# Mutational analysis of a minibinder against a Pleosporales cupin domain

The starting design was a 64-residue minibinder directed at a cupin type-2 domain-containing protein from Pleosporales.

Target: MTIHERPPCTPVEGILMRIFIDDSQPASSPAHRWTETTWEGKGKLFKVPLHWHQYHDEFITVLEGEMDVYHDDEWKRVTPNDGTLFVKRTTVHGFTGVPGVKVVFKEAINPDGDYKEAFFRDMGQQNPPGFWLVMRAFYDWDVAISLGRWSPKWLDSLFITVLGGIAKMLAPPKLVEAELPK

Starting design: GDRFEGYSNALDMIEAFQIAFDAVEEGDDDAEEIIDEAERYFAENFPELLFLVPFLRELLRLKR

The two are predicted to dock like this:
Amino acid sequence: MTIHERPPCTPVEGILMRIFIDDSQPASSPAHRWTETTWEGKGKLFKVPLHWHQYHDEFITVLEGEMDVYHDDEWKRVTPNDGTLFVKRTTVHGFTGVPGVKVVFKEAINPDGDYKEAFFRDMGQQNPPGFWLVMRAFYDWDVAISLGRWSPKWLDSLFITVLGGIAKMLAPPKLVEAELPK
Amino acid sequence: GDRFEGYSNALDMIEAFQIAFDAVEEGDDDAEEIIDEAERYFAENFPELLFLVPFLRELLRLKR
């Protein structure tokens, strides 16, 4: 079989992330590696705060159920019928589940790599992750916090660079690829 | 109640800061109240972030 699954992870309580590799696809393709994230619609509401990435794009596809996605300066209800959303690098985005509604969504990145998995496993070194681990992981894995809907990107970058720089002295060290589960 | 009731973890903290920052940036009439609520939340849960409160207050002053 050309598609195989790496060990799953739980980035935060109530969220299951499955990680897939399709060996039939070139490593340069966003179809080579992806995650499928599940929230069962129960417990603490699934939220990903508004953020952006300097160096990678994301492809987001809701496979089952629905969730709200912030993209193009507005919140949109996204379902499987909407197909794949392309989130170009530097575009502010975030997610909010719908209370009581299970959602499964796929996420792939460009350029391809294992750094999405590495990011979530790095952040999972503490459960729940403490503030300095979050800042260090965001800094190390190309995640900038959107301070406000209209904050300039340079201010967002300054924020995460300063706090991430401090966090490298206070938080557990970055997990490297060789330390990921096999 | 408090806007940040139920907030608990570091990701909630990020959202709380974003809410306060947006209120200032958009000139929300409640911006000062939102900053006060965020300050209480940070003091109770993330005191290492209290240094951000003077920044928010100065930004609000400059917007007025």
């Amino acid at each position: 079989m050309t598609i195989h699954e790496r060990p799953p992870c739980t980035p935060v309580e109530g969220i299951l992330m499955r990680i897939f590799i399709d060996d039939s696809q070139p490593a340069s393709s966003p179809a080579h590696r992806w995650t499928e994230t599940t929230w069962e619609g129960k417990g603490k509401l699934f939220k990903v705060p508004l953020h952006w990435h300097q160096y990678h794009d994301e492809f987001i596809t809701v496979l089952e159920g629905e969730m709200d996605v912030y993209h193009d300066d507005e919140w949109k209800r996204v379902t499987p019928n909407d197909g794949t959303l392309f989130v170009k690098r530097t575009t502010v985005h975030g997610f909010t589940g719908v209370p009581g509604v299970k959602v499964v969504f796929k996420e792939a990145i460009n350029p391809d790599g294992d750094y999405k998995e590495a990011f979530f496993r790095d952040m999972g070194q503490q459960n729940p992750p403490g503030f300095w681990l979050v800042m260090r992981a965001f800094y190390d894995w190309d995640v900038a916090i959107s301070l406000g809907r209209w904050s300039p990107k340079w201010l967002d970058s300054l924020f995460i660079t300063v706090l991430g720089g401090i966090a490298k002295m206070l938080a557990p060290p970055k997990l490297v690829e060789a330390e990921l589960p096999k | 109640g408090d806007r940040f009731e139920g907030y608990s973890n570091a990701l909630d903290m990020i959202e709380a800061f974003q809410i306060a920052f947006d209120a200032v940036e958009e000139g929300d009439d409640d911006a000062e109240e939102i900053i006060d609520e965020a300050e209480r939340y940070f003091a109770e849960n993330f005191p290492e972030l209290l240094f951000l409160v003077p920044f928010l207050r100065e930004l609000l002053r400059l917007k007025r």

The binder's first helix lay across a site formed by target loops and helices. Binder Ala10, Met13, Ile14 and Phe17 covered a hydrophobic patch that included target Phe131, Val134, Ile145 and Leu147. Binder Asp12 and Glu15 paired with target Lys44 and Lys47, while binder Gln18, Asp22 and Glu25 hydrogen-bonded to the target's backbone.

All structures and effects came from prediction, and none was confirmed experimentally. Each variant was compared with the reference, the best design up to that point. Mutations always refer to the binder.

## Ile14Lys and Glu25Lys

Modeling suggested that, with Ile14Lys and Glu25Lys, the binder lost much of its affinity. No reliable pose emerged. Ile14 had rested against target Pro49, Met135, Phe138 and Ile145, a nonpolar setting probably ill-suited to a charge. Glu25 had accepted hydrogen bonds from the backbone of target Trp150 and Ser151, which lysine cannot do.

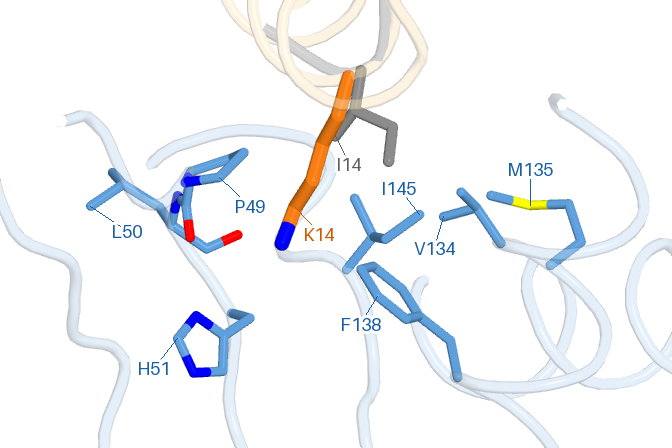
Ile14Lys, laid onto the reference pose near target Pro49, Met135, Phe138 and Ile145, with the old side chain gray, the new orange and target residues blue. Only one of the repeated predictions is pictured each time, with dashes for its possible hydrogen bonds; only those that persist from model to model count as bonds in the text.

## Glu25Ala and Glu48Asp

Introducing Glu25Ala and Glu48Asp brought a steep decline in predicted binding. Ala25 still touched target Trp150 but made no backbone hydrogen bonds, and the shorter Asp48 only grazed target Trp132. Binder Phe21 also lost contact with target Gly148.

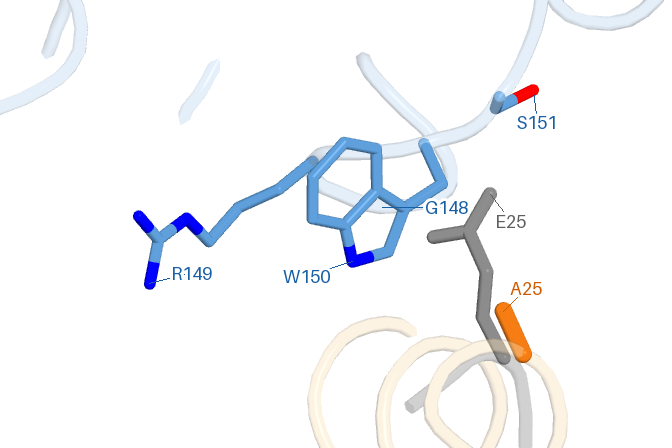
Glu25Ala beside target Trp150 and Ser151.

## Ile14Leu and Gln18Asp

For Ile14Leu with Gln18Asp, the predicted verdict was strongly unfavorable. The binder could not be placed with confidence. Gln18 had hydrogen-bonded to the backbone of target Leu50 and Ser146; aspartate is shorter and lacks the amide donor. Leucine preserved hydrophobicity at position 14, although its different branching may also have mattered.

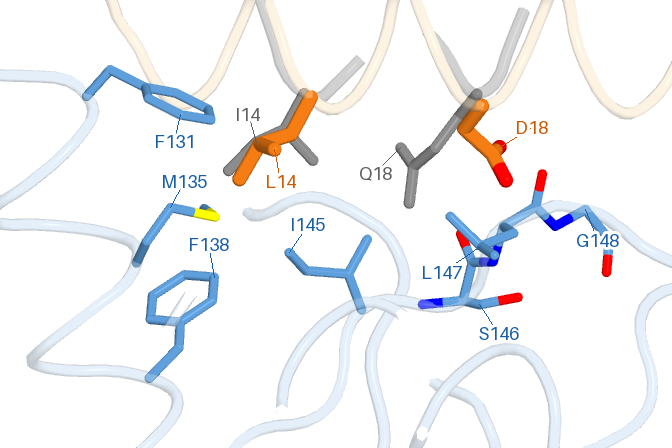
Ile14Leu and Gln18Asp near target Phe138, Ile145 and Ser146.

## Tyr7Phe and Glu25Lys

Tyr7Phe with Glu25Lys was computed to destabilize the complex greatly. Position 7 stayed peripheral, brushing target Lys44 instead of Lys47. Lys25 gave up glutamate's hydrogen bonds and only skimmed the target loop, making it the likelier cause. Binder Phe21 and Glu48 also lost packing.

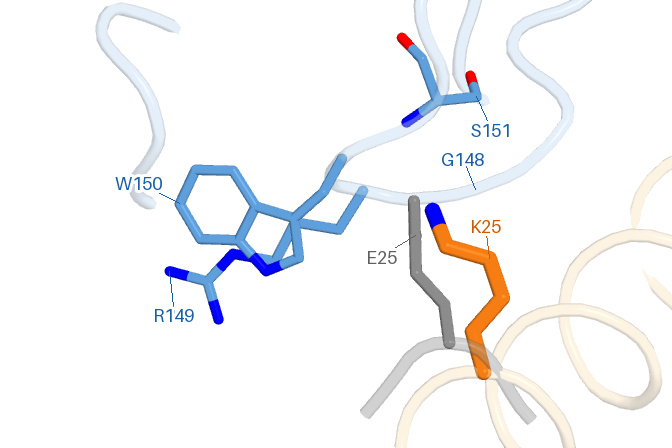
Glu25Lys beside target Gly148, Trp150 and Ser151.

## Leu11Lys and Asp22Met

Modeling indicated that Leu11Lys and Asp22Met cost the binder much of its affinity. The pose was uncertain. Leu11 had covered target Pro49, and Asp22 had hydrogen-bonded to the backbone of target Arg149. Adding charge at a nonpolar contact and removing it from a polar one could each have contributed.

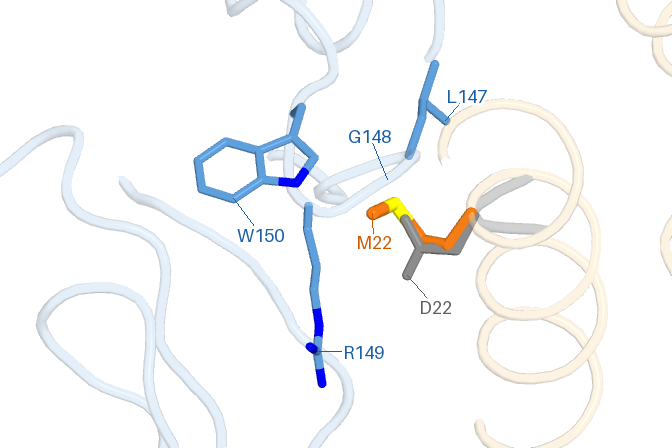
Asp22Met, laid onto the reference pose near target Gly148 and Arg149.

## Asp12Pro and Glu25Lys

Introducing Asp12Pro and Glu25Lys produced a large drop in predicted binding. No dependable pose was found. Besides the change at position 25, the variant removed the carboxylate that had paired with target Lys44, and proline may have distorted the binder's first helix.

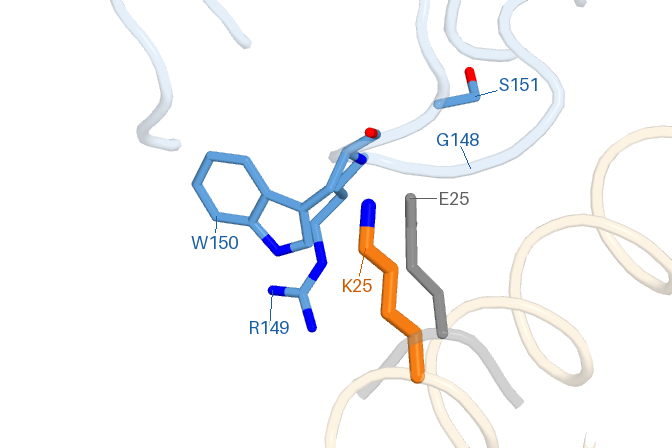
Glu25Lys near target Arg149, Trp150 and Ser151.

## Glu15Asp and Phe51His

For Glu15Asp with Phe51His, the predicted verdict was unfavorable. Asp15 kept the salt bridge to target Lys47, while His51 lost phenylalanine's faint contact with target Leu163. Elsewhere, binder Ser8 and Gln18 gained contacts, but Phe17 and Glu48 left target Phe159 and Trp132, respectively. These mixed changes offered no clear explanation.

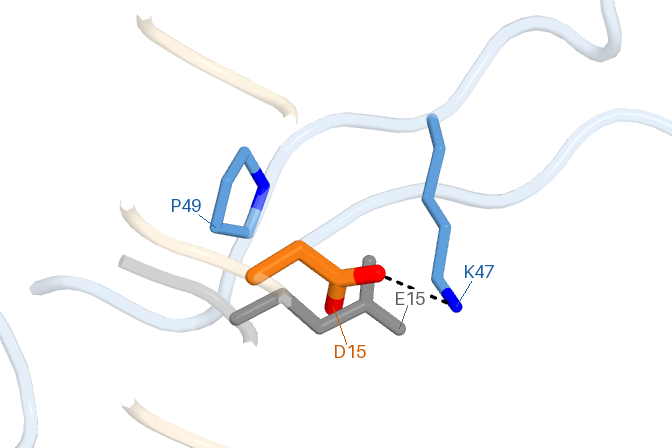
Glu15Asp beside target Lys47 and Pro49.

## Ala10Ile and Gln18Ile

Ala10Ile with Gln18Ile was computed to destabilize the complex severely. The model settled on no credible pose. Isoleucine could not reproduce the hydrogen bonds of Gln18, and at position 10 it may have been too bulky where alanine had met target Val134.

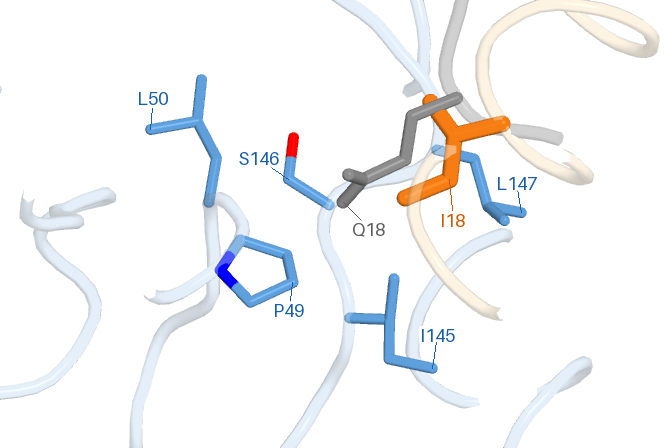
Gln18Ile near target Leu50, Ile145 and Ser146.

## Gln18Leu and Glu25Leu

Modeling suggested that Gln18Leu and Glu25Leu sharply reduced affinity. The binder's placement was unresolved. Both mutations replaced a hydrogen-bonding side chain with a hydrocarbon, probably leaving target backbone groups without partners.

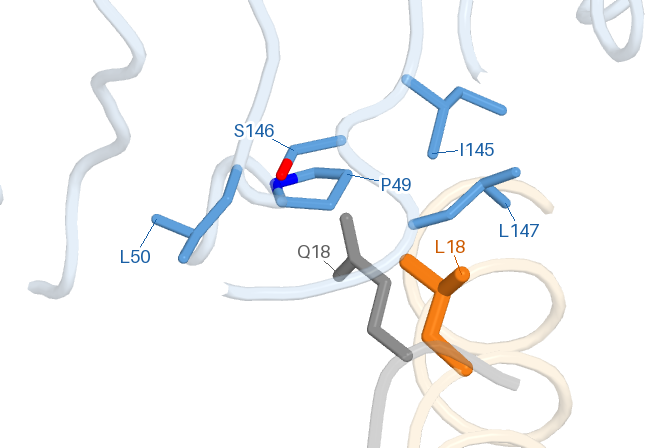
Gln18Leu near target Leu50, Ile145 and Ser146.

## Asn9Asp and Phe51Val

Introducing Asn9Asp and Phe51Val improved predicted binding. Asn9 had scarcely reached target Lys44, whereas the charged Asp9 formed a salt bridge with it. Val51 made no lasting contact in place of the marginal one with target Leu163. The salt bridge was the plausible source of the gain, though it was not tested alone. This variant became the reference.

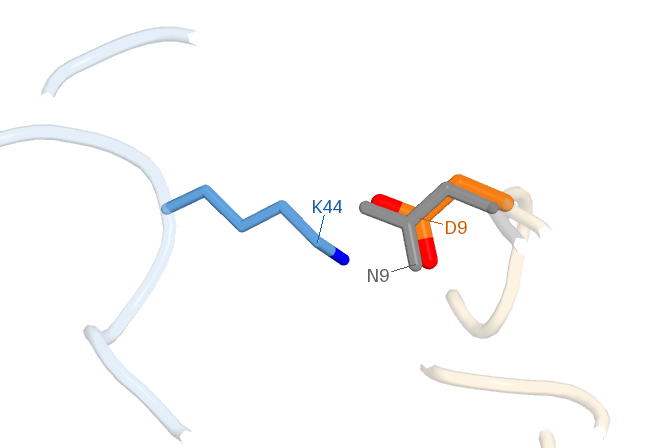
Asn9Asp beside target Lys44.

## Ala10Glu and Gln18Thr

For Ala10Glu with Gln18Thr, the predicted verdict was strongly unfavorable. No trustworthy pose was obtained. Glutamate brought a charge to where Ala10 had met target Phe131 and Val134, and threonine, although polar, was probably too short to replace the hydrogen bonds of Gln18.

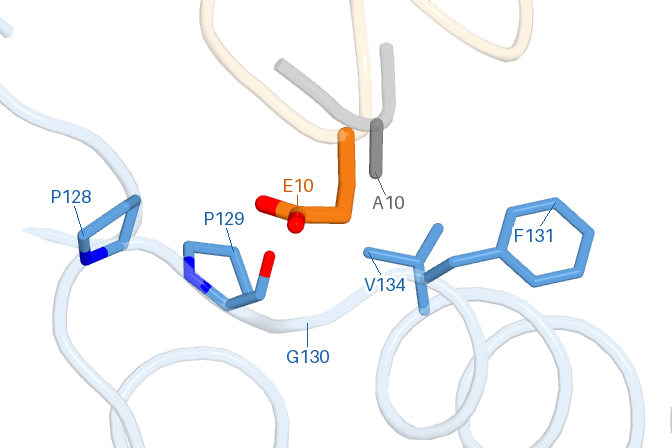
Ala10Glu near target Phe131 and Val134.

## Glu25Phe and Glu26Phe

Glu25Phe with Glu26Phe was computed to destabilize the complex greatly. Phe25 made no persistent contact, and Phe26 exchanged glutamate's salt bridge with target Arg149 for packing on target Trp150. Binder Asp22 took over that bridge, but Ala10, Ile14 and Phe21 all lost some packing. Aromatic bulk apparently substituted poorly for acidic groups here.

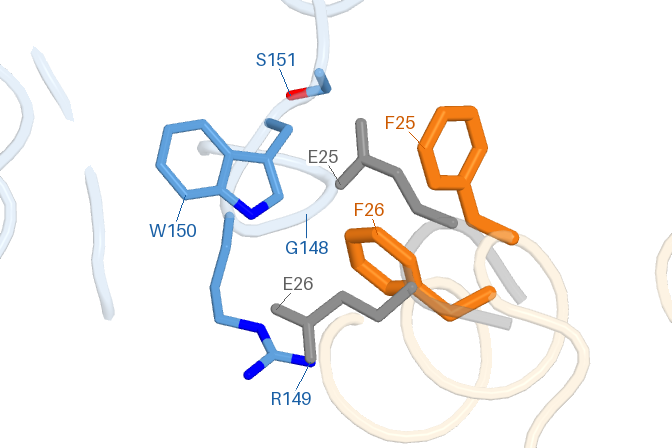
Glu25Phe and Glu26Phe beside target Arg149 and Trp150.

## Ala10Val and Leu49Gln

Modeling suggested that, with Ala10Val and Leu49Gln, the binder gained affinity. Val10 retained alanine's contacts with target Phe131 and Val134 and also reached Gly130, perhaps filling the space better. Gln49 lay against target Phe131 as leucine had, although binder Phe46 and Glu48 lost their packing. Both mutations were carried into the new reference.

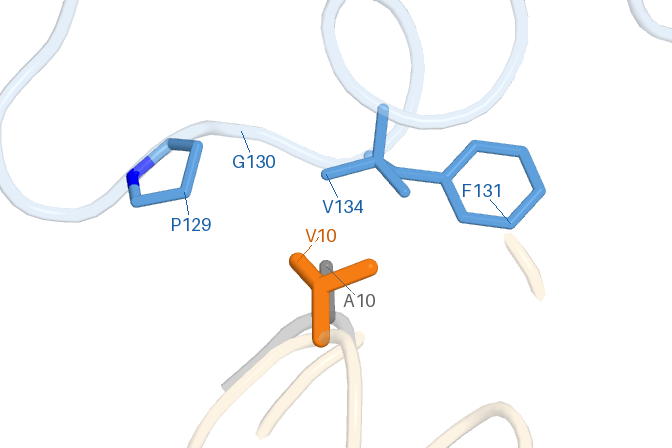
Ala10Val beside target Gly130, Phe131 and Val134.

## Glu25Asp and Glu48His

Introducing Glu25Asp and Glu48His lowered predicted binding. Asp25 kept the charge but, probably through its shorter reach, only brushed target Trp150 and Ser151 and made no hydrogen bonds to them. His48 lost an already faint contact with target Trp132.

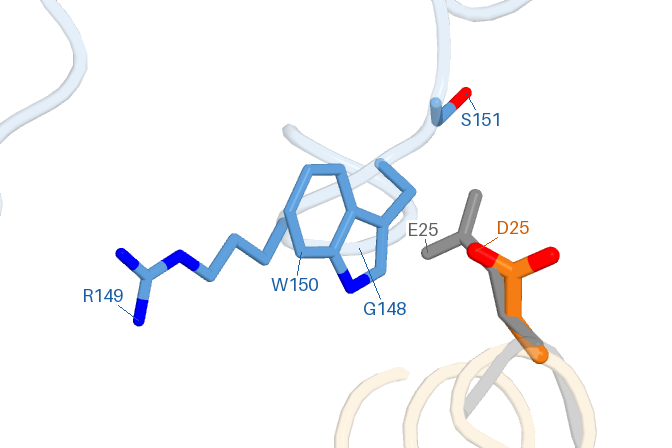
Glu25Asp near target Trp150 and Ser151.

## Ser8Asp and Val51Phe

For Ser8Asp with Val51Phe, the predicted verdict was favorable. Asp8 turned serine's hydrogen bond with target Lys44 into a salt bridge. Unlike valine, the restored Phe51 lay against target Phe131 and Leu163. The backbone of binder Gly6 also bonded to target Lys44, and binder Asp12 gained a bridge to target Lys47. Glu25 lost its backbone hydrogen bonds, so these were evidently not indispensable. This variant became the reference.

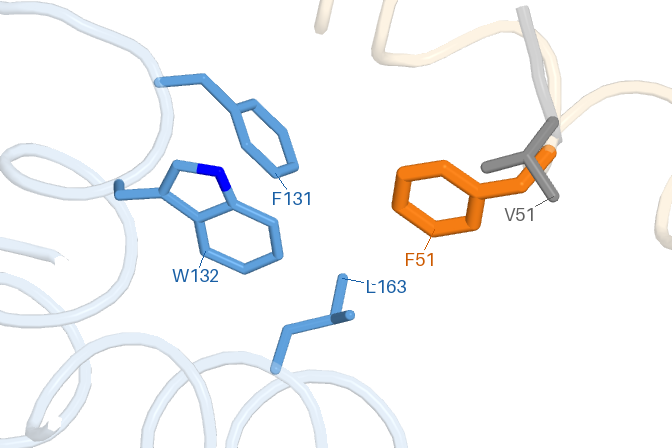
Val51Phe beside target Phe131, Trp132 and Leu163.

## Final design

The last reference was the best overall, with a confidently modeled interface and far better predicted binding than the start. It carried Ser8Asp, Asn9Asp, Ala10Val and Leu49Gln, with position 51 returned to phenylalanine.

Final design: GDRFEGYDDVLDMIEAFQIAFDAVEEGDDDAEEIIDEAERYFAENFPEQLFLVPFLRELLRLKR

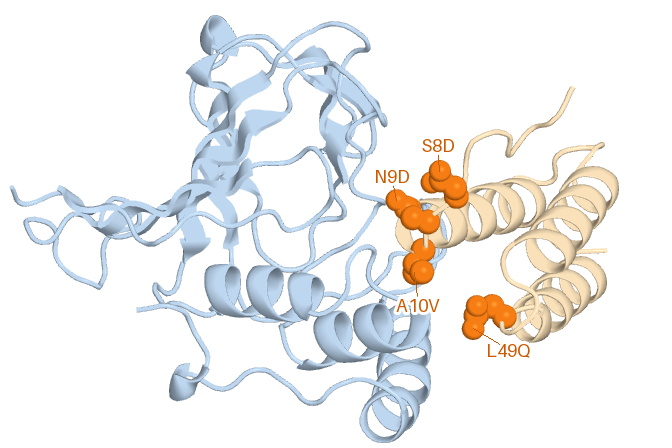
The final complex, with the target pale blue, the binder pale orange and side chains that differ from the start as orange spheres.

## What the predictions favored

Because mutations came in pairs, preferences at single positions remained inferences. The predictions favored acidic binder residues at positions 8, 9, 12 and 15, facing target Lys44 and Lys47. They also favored nonpolar cover for the hydrophobic patch: valine at 10, leucine at 11, methionine at 13, isoleucine at 14 and phenylalanine at 21. Phe51 added packing in the final design, although valine there had also featured in an improvement.

Along the target's loops, the favored binder residues were Gln18 and Asp22 for backbone hydrogen bonds, Glu25 against target Trp150, and Glu26 opposite target Arg149. Every variant that replaced Gln18 or Glu25 fared worse. The predictions therefore argued against shortening those side chains or making them hydrophobic, and against lysine at 25, charges at 10, 11 or 14, and proline at 12.